# Fitting a nanobody to a RelE/ParE family toxin

The site on this type II toxin-antitoxin system RelE/ParE family toxin, from an Omnitrophica bacterium, mixes greasy side chains with charged and polar ones. A binder has to cover the hydrocarbon without burying polar groups that then lack hydrogen-bond partners.

Target sequence: MRNIVILPSFERSLKKLTPQEKKQTAESLETFNGMLAFGHFPTGLGFKKINHDKYELRVTIRLRVVMKIEGDACYLVLVGNHDEVRRYLRNYR

Starting nanobody: EVQLVESGGGLVQAGGSLRLSCAASGSTLSDNANRWYRQAPGKQRELVASINSRGITRYVDSVKGRFTISRDNAENTLYLQMNSLKPEDTAVYYCWDFKLIGGSIDYWGQGTQVTVSS

Predicted starting complex, target first:
């Protein structure tokens, strides 16, 4: 899980965020990436499995990142609010 | 676009000190997380130290108390002060910058060799 790949869908959703939200998203992803290197996982900030190959990383109370994990790669799929994430999951299981 | 250029490596006797520098262009280091990694011959690249966008630093246990990561925001330069060097610190040291733009999350320098003789 040391390779992070940014998908075009993530780039599109990231572009819709405010500068502050972009910064918060980057900080959460940097923490996630760094925690794998230091062997710690955040508790209470919410990294959780949401189906067989998809995971959610909570950025704020309103903002989260969906990622797909396959083998040694972590694909960033989108960043958005609860409704946007649920809509994505409904369309892609 | 983003360029990271390390310098300050060299040959030093055990117990000595070196200060590594990483000059950045195309990225403002203080807006991001920055790290030093190292790779010894025949080994995988390993994390050494990190400083996040808020200035909080972290170190792996093997260098804690001997190495200090810092950043000069006016010069857009990342540093690694290495004291009490040991032969096992011998490696190529790499600067790393987190940037969530352009389809990538990270950028690497070319590295600078540090050799610690006994």
């Amino acid at each position: 899980m040391r390779n992070i790949v940014i998908l075009p869908s993530f780039e599109r959703s990231l572009k819709k965020l405010t500068p502050q939200e972009k910064k918060q998203t980057a900080e959460s992803l940097e923490t996630f990436n760094g925690m794998l290197a230091f062997g710690h996982f955040p508790t209470g900030l919410g990294f959780k499995k949401i189906n067989h190959d998809k995971y959610e990383l909570r950025v704020t109370i309103r903002l989260r990142v969906v990622m797909k994990i396959e083998g040694d790669a972590c694909y960033l799929v989108l960043v958005g609010n609860h409704d946007e994430v649920r809509r994505y999951l409904r369309n892609y299981r | 676009e983003v360029q990271l250029v390390e310098s300050g490596g060299g040959l030093v006797q055990a117990g000595g000190s070196l200060r590594l520098s990483c000059a950045a262009s195309g990225s403002t280091l203080s807006d991001n997380a920055n790290r030093w990694y190292r790779q010894a011959p025949g080994k995988q690249r390993e994390l050494v130290a990190s400083i996040n966008s808020r200035g909080i630093t972290r170190y792996v246990d093997s260098v804690k108390g001997r190495f200090t990561i810092s950043r000069d925001n006016a010069e857009n330069t990342l540093y690694l002060q290495m004291n009490s060097l040991k032969p096992e610190d011998t490696a190529v040291y790499y600067c790393w910058d987190f940037k969530l733009i352009g389809g990538s999350i990270d950028y690497w320098g070319q590295g600078t060799q540090v050799t610690v003789s006994s």

All structures and outcomes here were computed, with each effect judged from a predicted interface rather than measured. Numbering runs sequentially along each chain, not by an antibody scheme.

In the starting model, the binder's CDR3 laid F98 and L100 against the helix bearing target A26 and L29, and I105 against target strand residues I4 and I6. Binder L47, R58 and V60 gathered around target F38, while R35, S53 and R54 made polar contacts. This design was the first lead, and each candidate was made from and compared with the current lead.

## 1. F98L and S104E

With F98L and S104E in CDR3, the candidate was predicted to bind far more weakly. F98 had rested on target A26, L29 and E30, whereas S104 only grazed target I6. No reliable pose emerged. Leucine may have covered the helix less well than the ring, but the added charge could also have contributed.

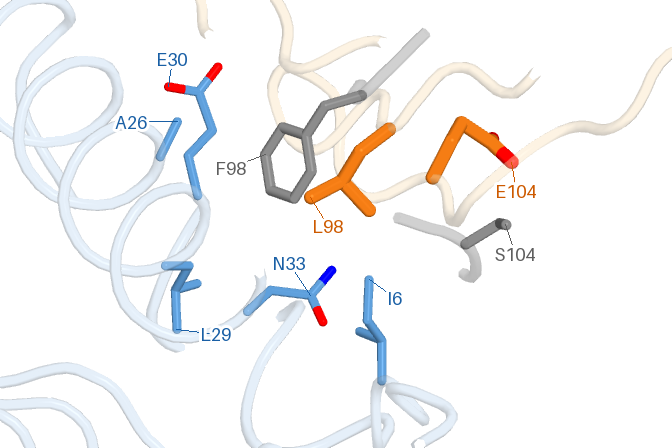
F98L and S104E with target I6, A26, L29, E30 and N33; old side chains are gray, new ones orange and target residues blue. Only one of the repeated predictions is pictured each time, with dashes for its possible hydrogen bonds; the text counts only contacts that most of the models share.

## 2. R58Q and F98G

R58Q in CDR2 and F98G in CDR3 were expected to give a weaker binder. R58 had lain against target F38, and glycine left nothing to replace F98's ring on the helix. The variant could not be placed confidently, so neither change could be singled out.

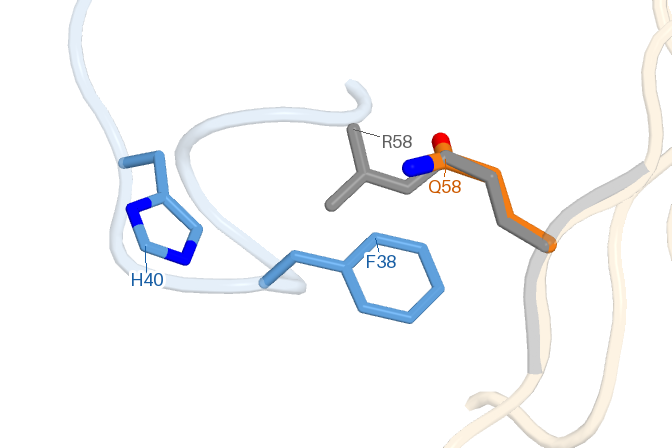
R58Q, laid onto the earlier design's pose, with target F38 and H40.

## 3. A33D, S50D and S53G

The combination of A33D, S50D and S53G underperformed badly in silico, with no dependable pose. A33 in CDR1 had touched target E30; in CDR2, S50 had skimmed target F38 and S53 had hydrogen-bonded to target E27. Aspartate beside E30 plausibly brought charge repulsion, while glycine removed a hydrogen-bonding hydroxyl.

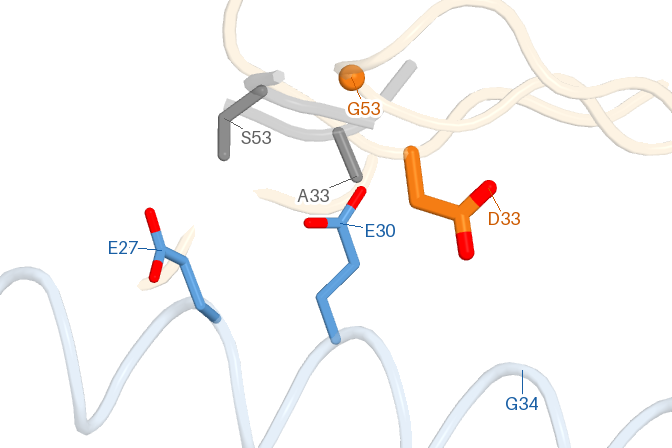
A33D and S53G with target E27, E30 and G34.

## 4. R35V, S50L and I105M

R35V, S50L and I105M were together predicted to bind much worse, leaving the pose uncertain. R35 in CDR1 had hydrogen-bonded to target N33 and the backbone of E30, which valine's side chain cannot do. Leucine also added bulk near target F38, and flexible methionine replaced the branched side chain on target I4 and I6.

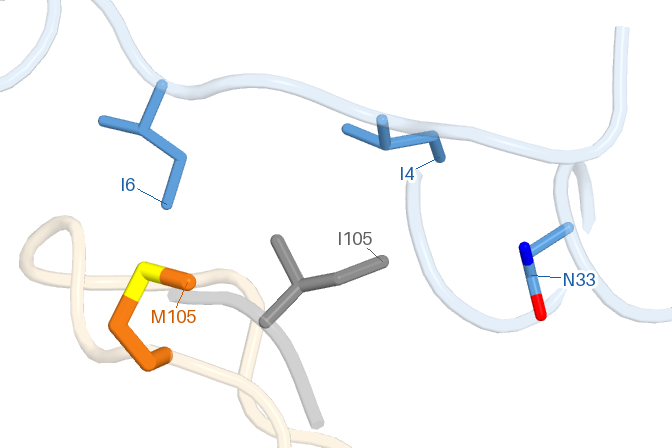
I105M, laid onto the earlier design's pose, with target I4, I6 and N33.

## 5. R54Q and L100N

A far weaker binder was expected from R54Q and L100N, and no convincing complex formed. Neutral glutamine could not keep R54's salt bridge with target E27. L100 had nestled among target I6, L14, A26 and L29, a nonpolar patch likely to offer asparagine's amide little in exchange for its lost water.

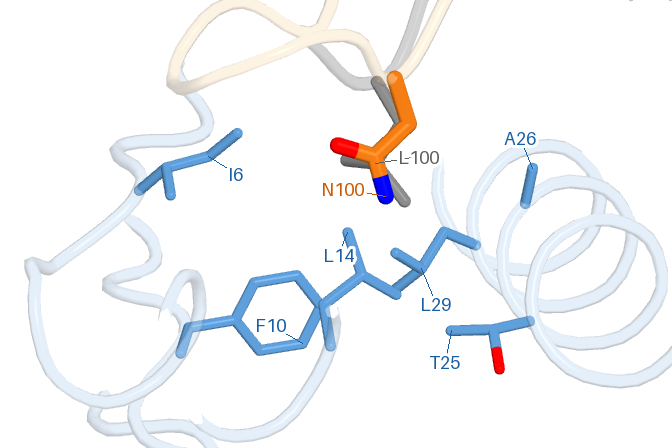
L100N with target I6, F10, L14, T25, A26 and L29.

## 6. R35N and S53H

The candidate carrying R35N and S53H was predicted to bind much more weakly and had no trustworthy pose. Asparagine can donate hydrogen bonds but may have been too short to reach target E30 and N33 as R35 had. Histidine, meanwhile, put a ring where a small hydroxyl had met target E27.

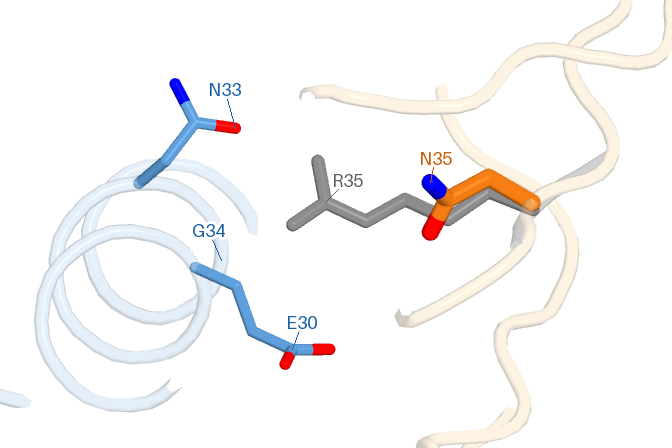
R35N, laid onto the earlier design's pose, with target E30, N33 and G34.

## 7. R35V and F98Y

Pairing R35V with F98Y led to severe underperformance in silico. Tyrosine preserved the ring that had covered target A26, L29 and E30, adding only a hydroxyl, while valine again removed R35's hydrogen bonds. With the pose unresolved, the result said little about tyrosine alone.

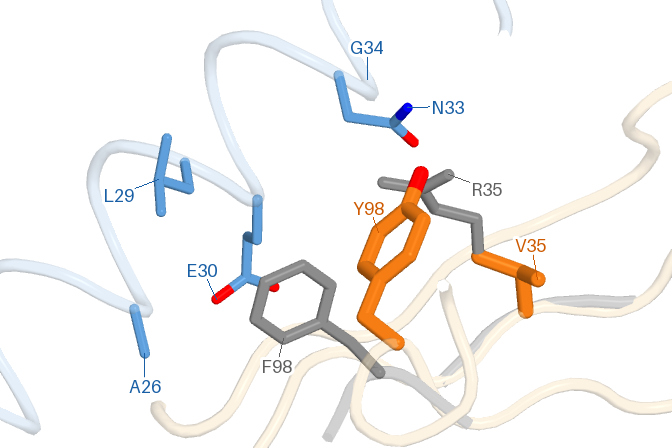
F98Y and R35V, laid onto the earlier design's pose, with target A26, L29, E30, N33 and G34.

## 8. R35T, R54S and I105Y

Predicted binding was far worse with R35T, R54S and I105Y, and the binder found no clear placement. Short side chains replaced the arginines that had reached target E27, E30 and N33, and a bulky ring replaced isoleucine on target I4 and I6. Every R35 replacement had now accompanied a large loss, suggesting that its reach mattered, although none was tested alone.

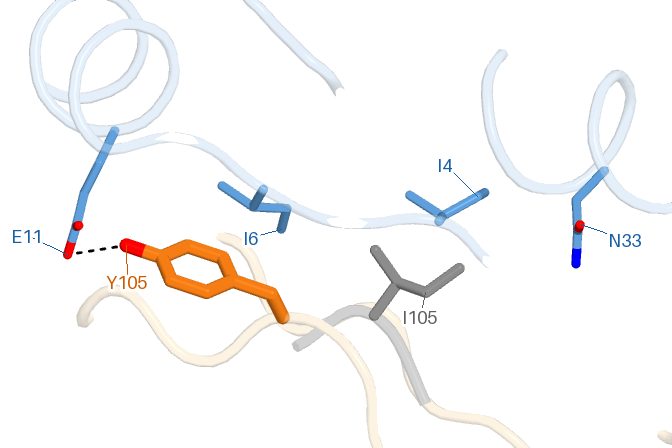
I105Y with target I4, I6, E11 and N33.

## 9. G102A and S104R

With G102A and S104R in CDR3, the candidate was predicted to bind more tightly and became the current lead. Position 102 only brushed target E11 before and after, as position 104 did target I6, so these contacts did not explain the gain. Alanine might have stiffened the loop, or arginine might have complemented the site's acidic residues.

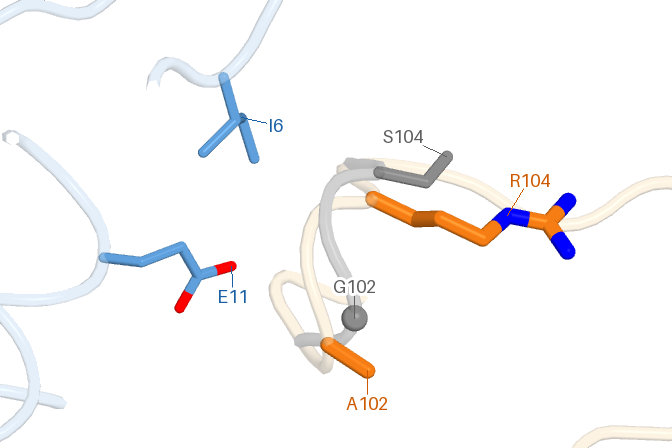
G102A and S104R with target I6 and E11.

## 10. R58I and W96F

R58I and W96F were expected to make a much weaker binder. In the current lead, R58 both leaned on target F38 and hydrogen-bonded to target H40; isoleucine kept only the F38 contact. W96 in CDR3 had grazed target N33, but phenylalanine made no lasting contact.

The pose shifted, and binder A33 lost a backbone hydrogen bond to target E30. Gaining a salt bridge from R54 to target E27 and packing from V60 on target F38 evidently did not compensate.

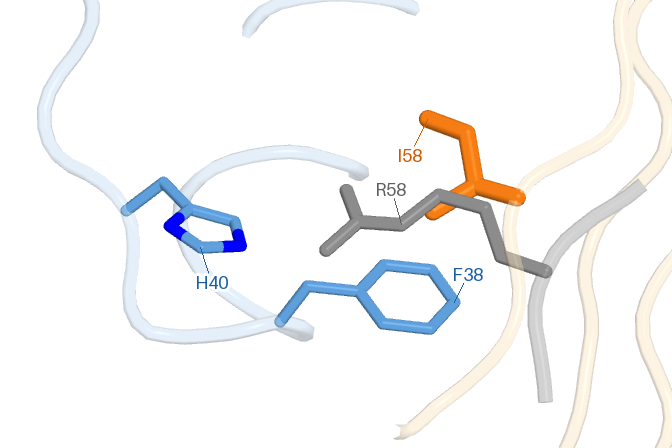
R58I with target F38 and H40.

## 11. S50K, G103W and I105L

S50K, G103W and I105L together fell far behind the current lead in silico, without a credible pose. S50 had sat against target F38, where lysine may have been too large. G103 had made a backbone hydrogen bond to target E11, and I105 had covered target I4 and I6. Tryptophan's bulk or leucine's different branching could have disturbed that stretch.

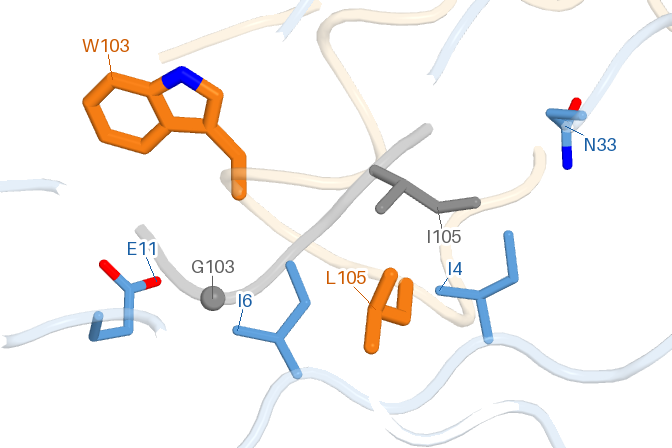
I105L and G103W, laid onto the earlier design's pose, with target I4, I6, E11 and N33.

## 12. S50R and R58G

The CDR2 changes S50R and R58G were predicted to bind far worse, and no secure pose was found. Glycine removed the side chain that had engaged target F38 and H40. Arginine at position 50 did not make up for it and may have crowded F38.

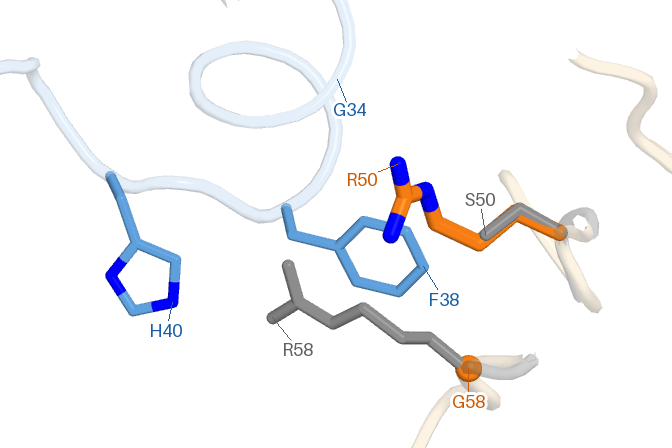
R58G and S50R, laid onto the earlier design's pose, with target G34, F38 and H40.

## 13. F98H, G103A and I105V

Much weaker binding was predicted for F98H, G103A and I105V, again with an uncertain pose. In the current lead, F98 covered target L29, E30 and N33, which a smaller, more polar ring might do poorly. The other changes added a methyl group near target E11 and removed one beside target I4 and I6.

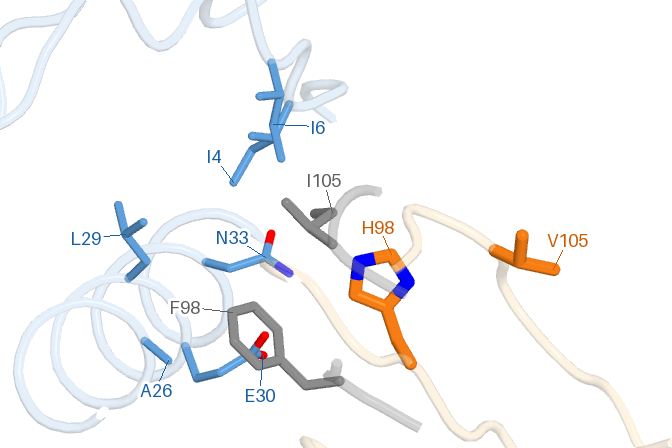
F98H and I105V with target I4, I6, A26, L29, E30 and N33.

## 14. R58E and I101N

R58E and I101N outperformed the current lead in silico, and both were carried forward. Despite the reversed charge, E58 still lay on target F38 and hydrogen-bonded to H40. This suggested that a carbon stem with a polar tip mattered more than positive charge. Position 101 in CDR3 had no persistent target contact either way, so the source of the gain remained unclear.

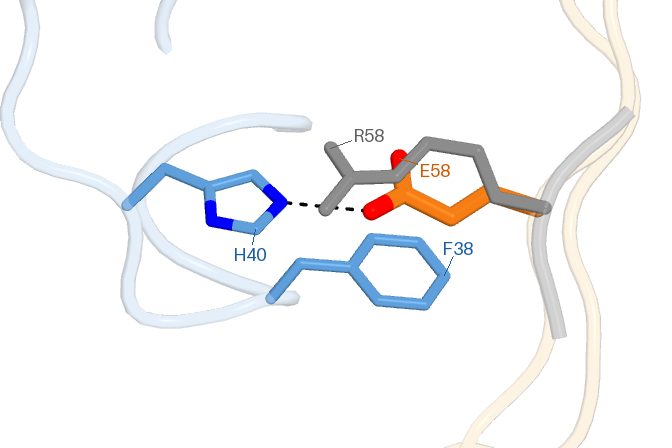
R58E with target F38 and H40.

## 15. S50G, G103H and I105V

The candidate with S50G, G103H and I105V was expected to be a stronger binder and became the current lead. G50 only skimmed target F38. H103 lost the backbone hydrogen bond to target E11, lightly touching it and I6, while V105 kept the packing on target I4 and I6.

Elsewhere, binder E58 gained packing on target H40, and L100 on target T25 and L29, perhaps because the smaller side chains let the binder settle. I105V had also appeared in candidate 13, so valine alone did not decide the outcome.

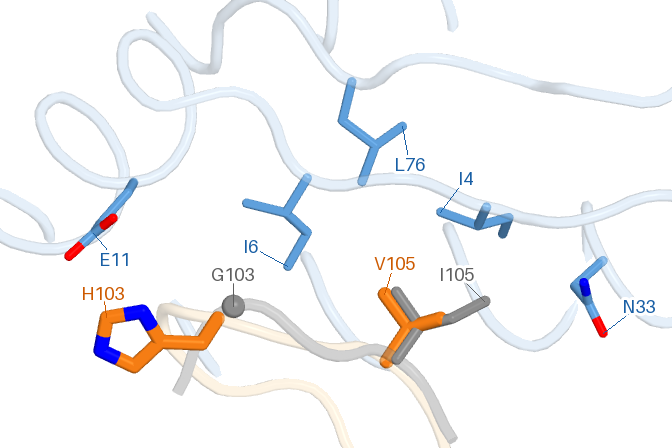
I105V and G103H with target I4, I6, E11, N33 and L76.

## 16. L100F and V105T

L100F with V105T was predicted to bind more weakly. F100 reached target I6 and F10 and kept L14, A26 and L29, but lost T25. T105 stayed on target I4 and I6, placing a hydroxyl against hydrocarbon. Binder W96 gained packing on target N33, while E58 lost its packing on H40. Either the larger ring or the polar threonine could have outweighed the added contacts.

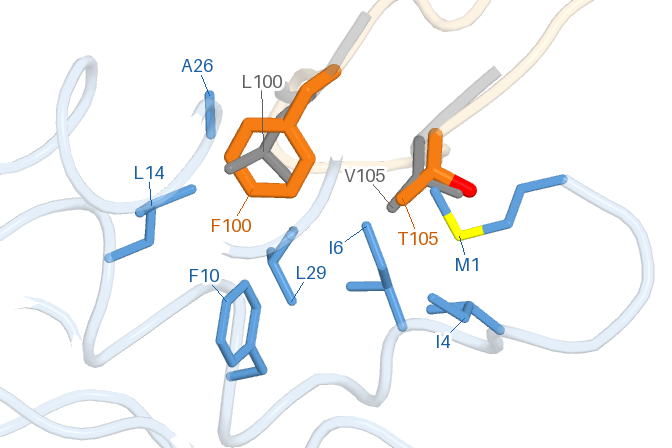
L100F and V105T with target M1, I4, I6, F10, L14, A26 and L29.

## The final design

Candidate 15 was the best overall, carrying S50G, R58E, I101N, G102A, G103H, S104R and I105V. It was predicted to bind far better than the starting nanobody, with a confidently modelled interface.

Final sequence: EVQLVESGGGLVQAGGSLRLSCAASGSTLSDNANRWYRQAPGKQRELVAGINSRGITEYVDSVKGRFTISRDNAENTLYLQMNSLKPEDTAVYYCWDFKLNAHRVDYWGQGTQVTVSS

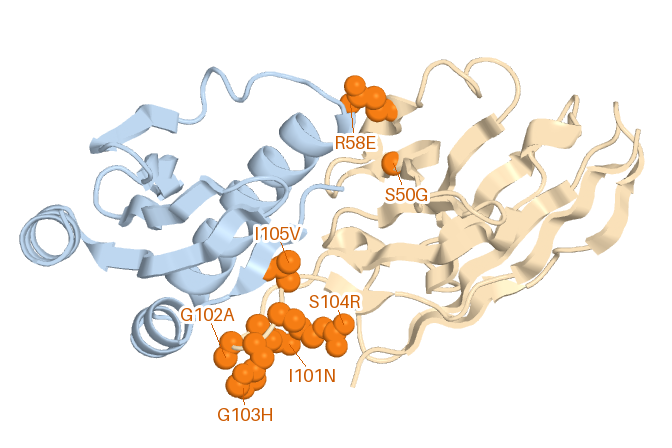
The final complex, with the target pale blue, the binder pale orange and side chains that differ from the start as orange spheres.

## What this target wants

The predictions favored a hydrophobic core in CDR3: phenylalanine at binder position 98 on target L29, E30 and N33; leucine at 100 among target L14, T25, A26 and L29; and valine or isoleucine at 105 on target I4 and I6. Around target F38, they favored binder L47, a small residue at 50, and glutamate or arginine at 58, able to hydrogen-bond to H40. Binder R35 supplied a long hydrogen-bond donor for target N33, while small A33 and S53 met target E30 and A102 rested on target E11.

The predictions argued against shortening R35, replacing F98, putting polar groups at 100 or 105, adding bulk at 50, or placing an acid at 33. Because every candidate combined changes, these preferences remain inferences about individual positions.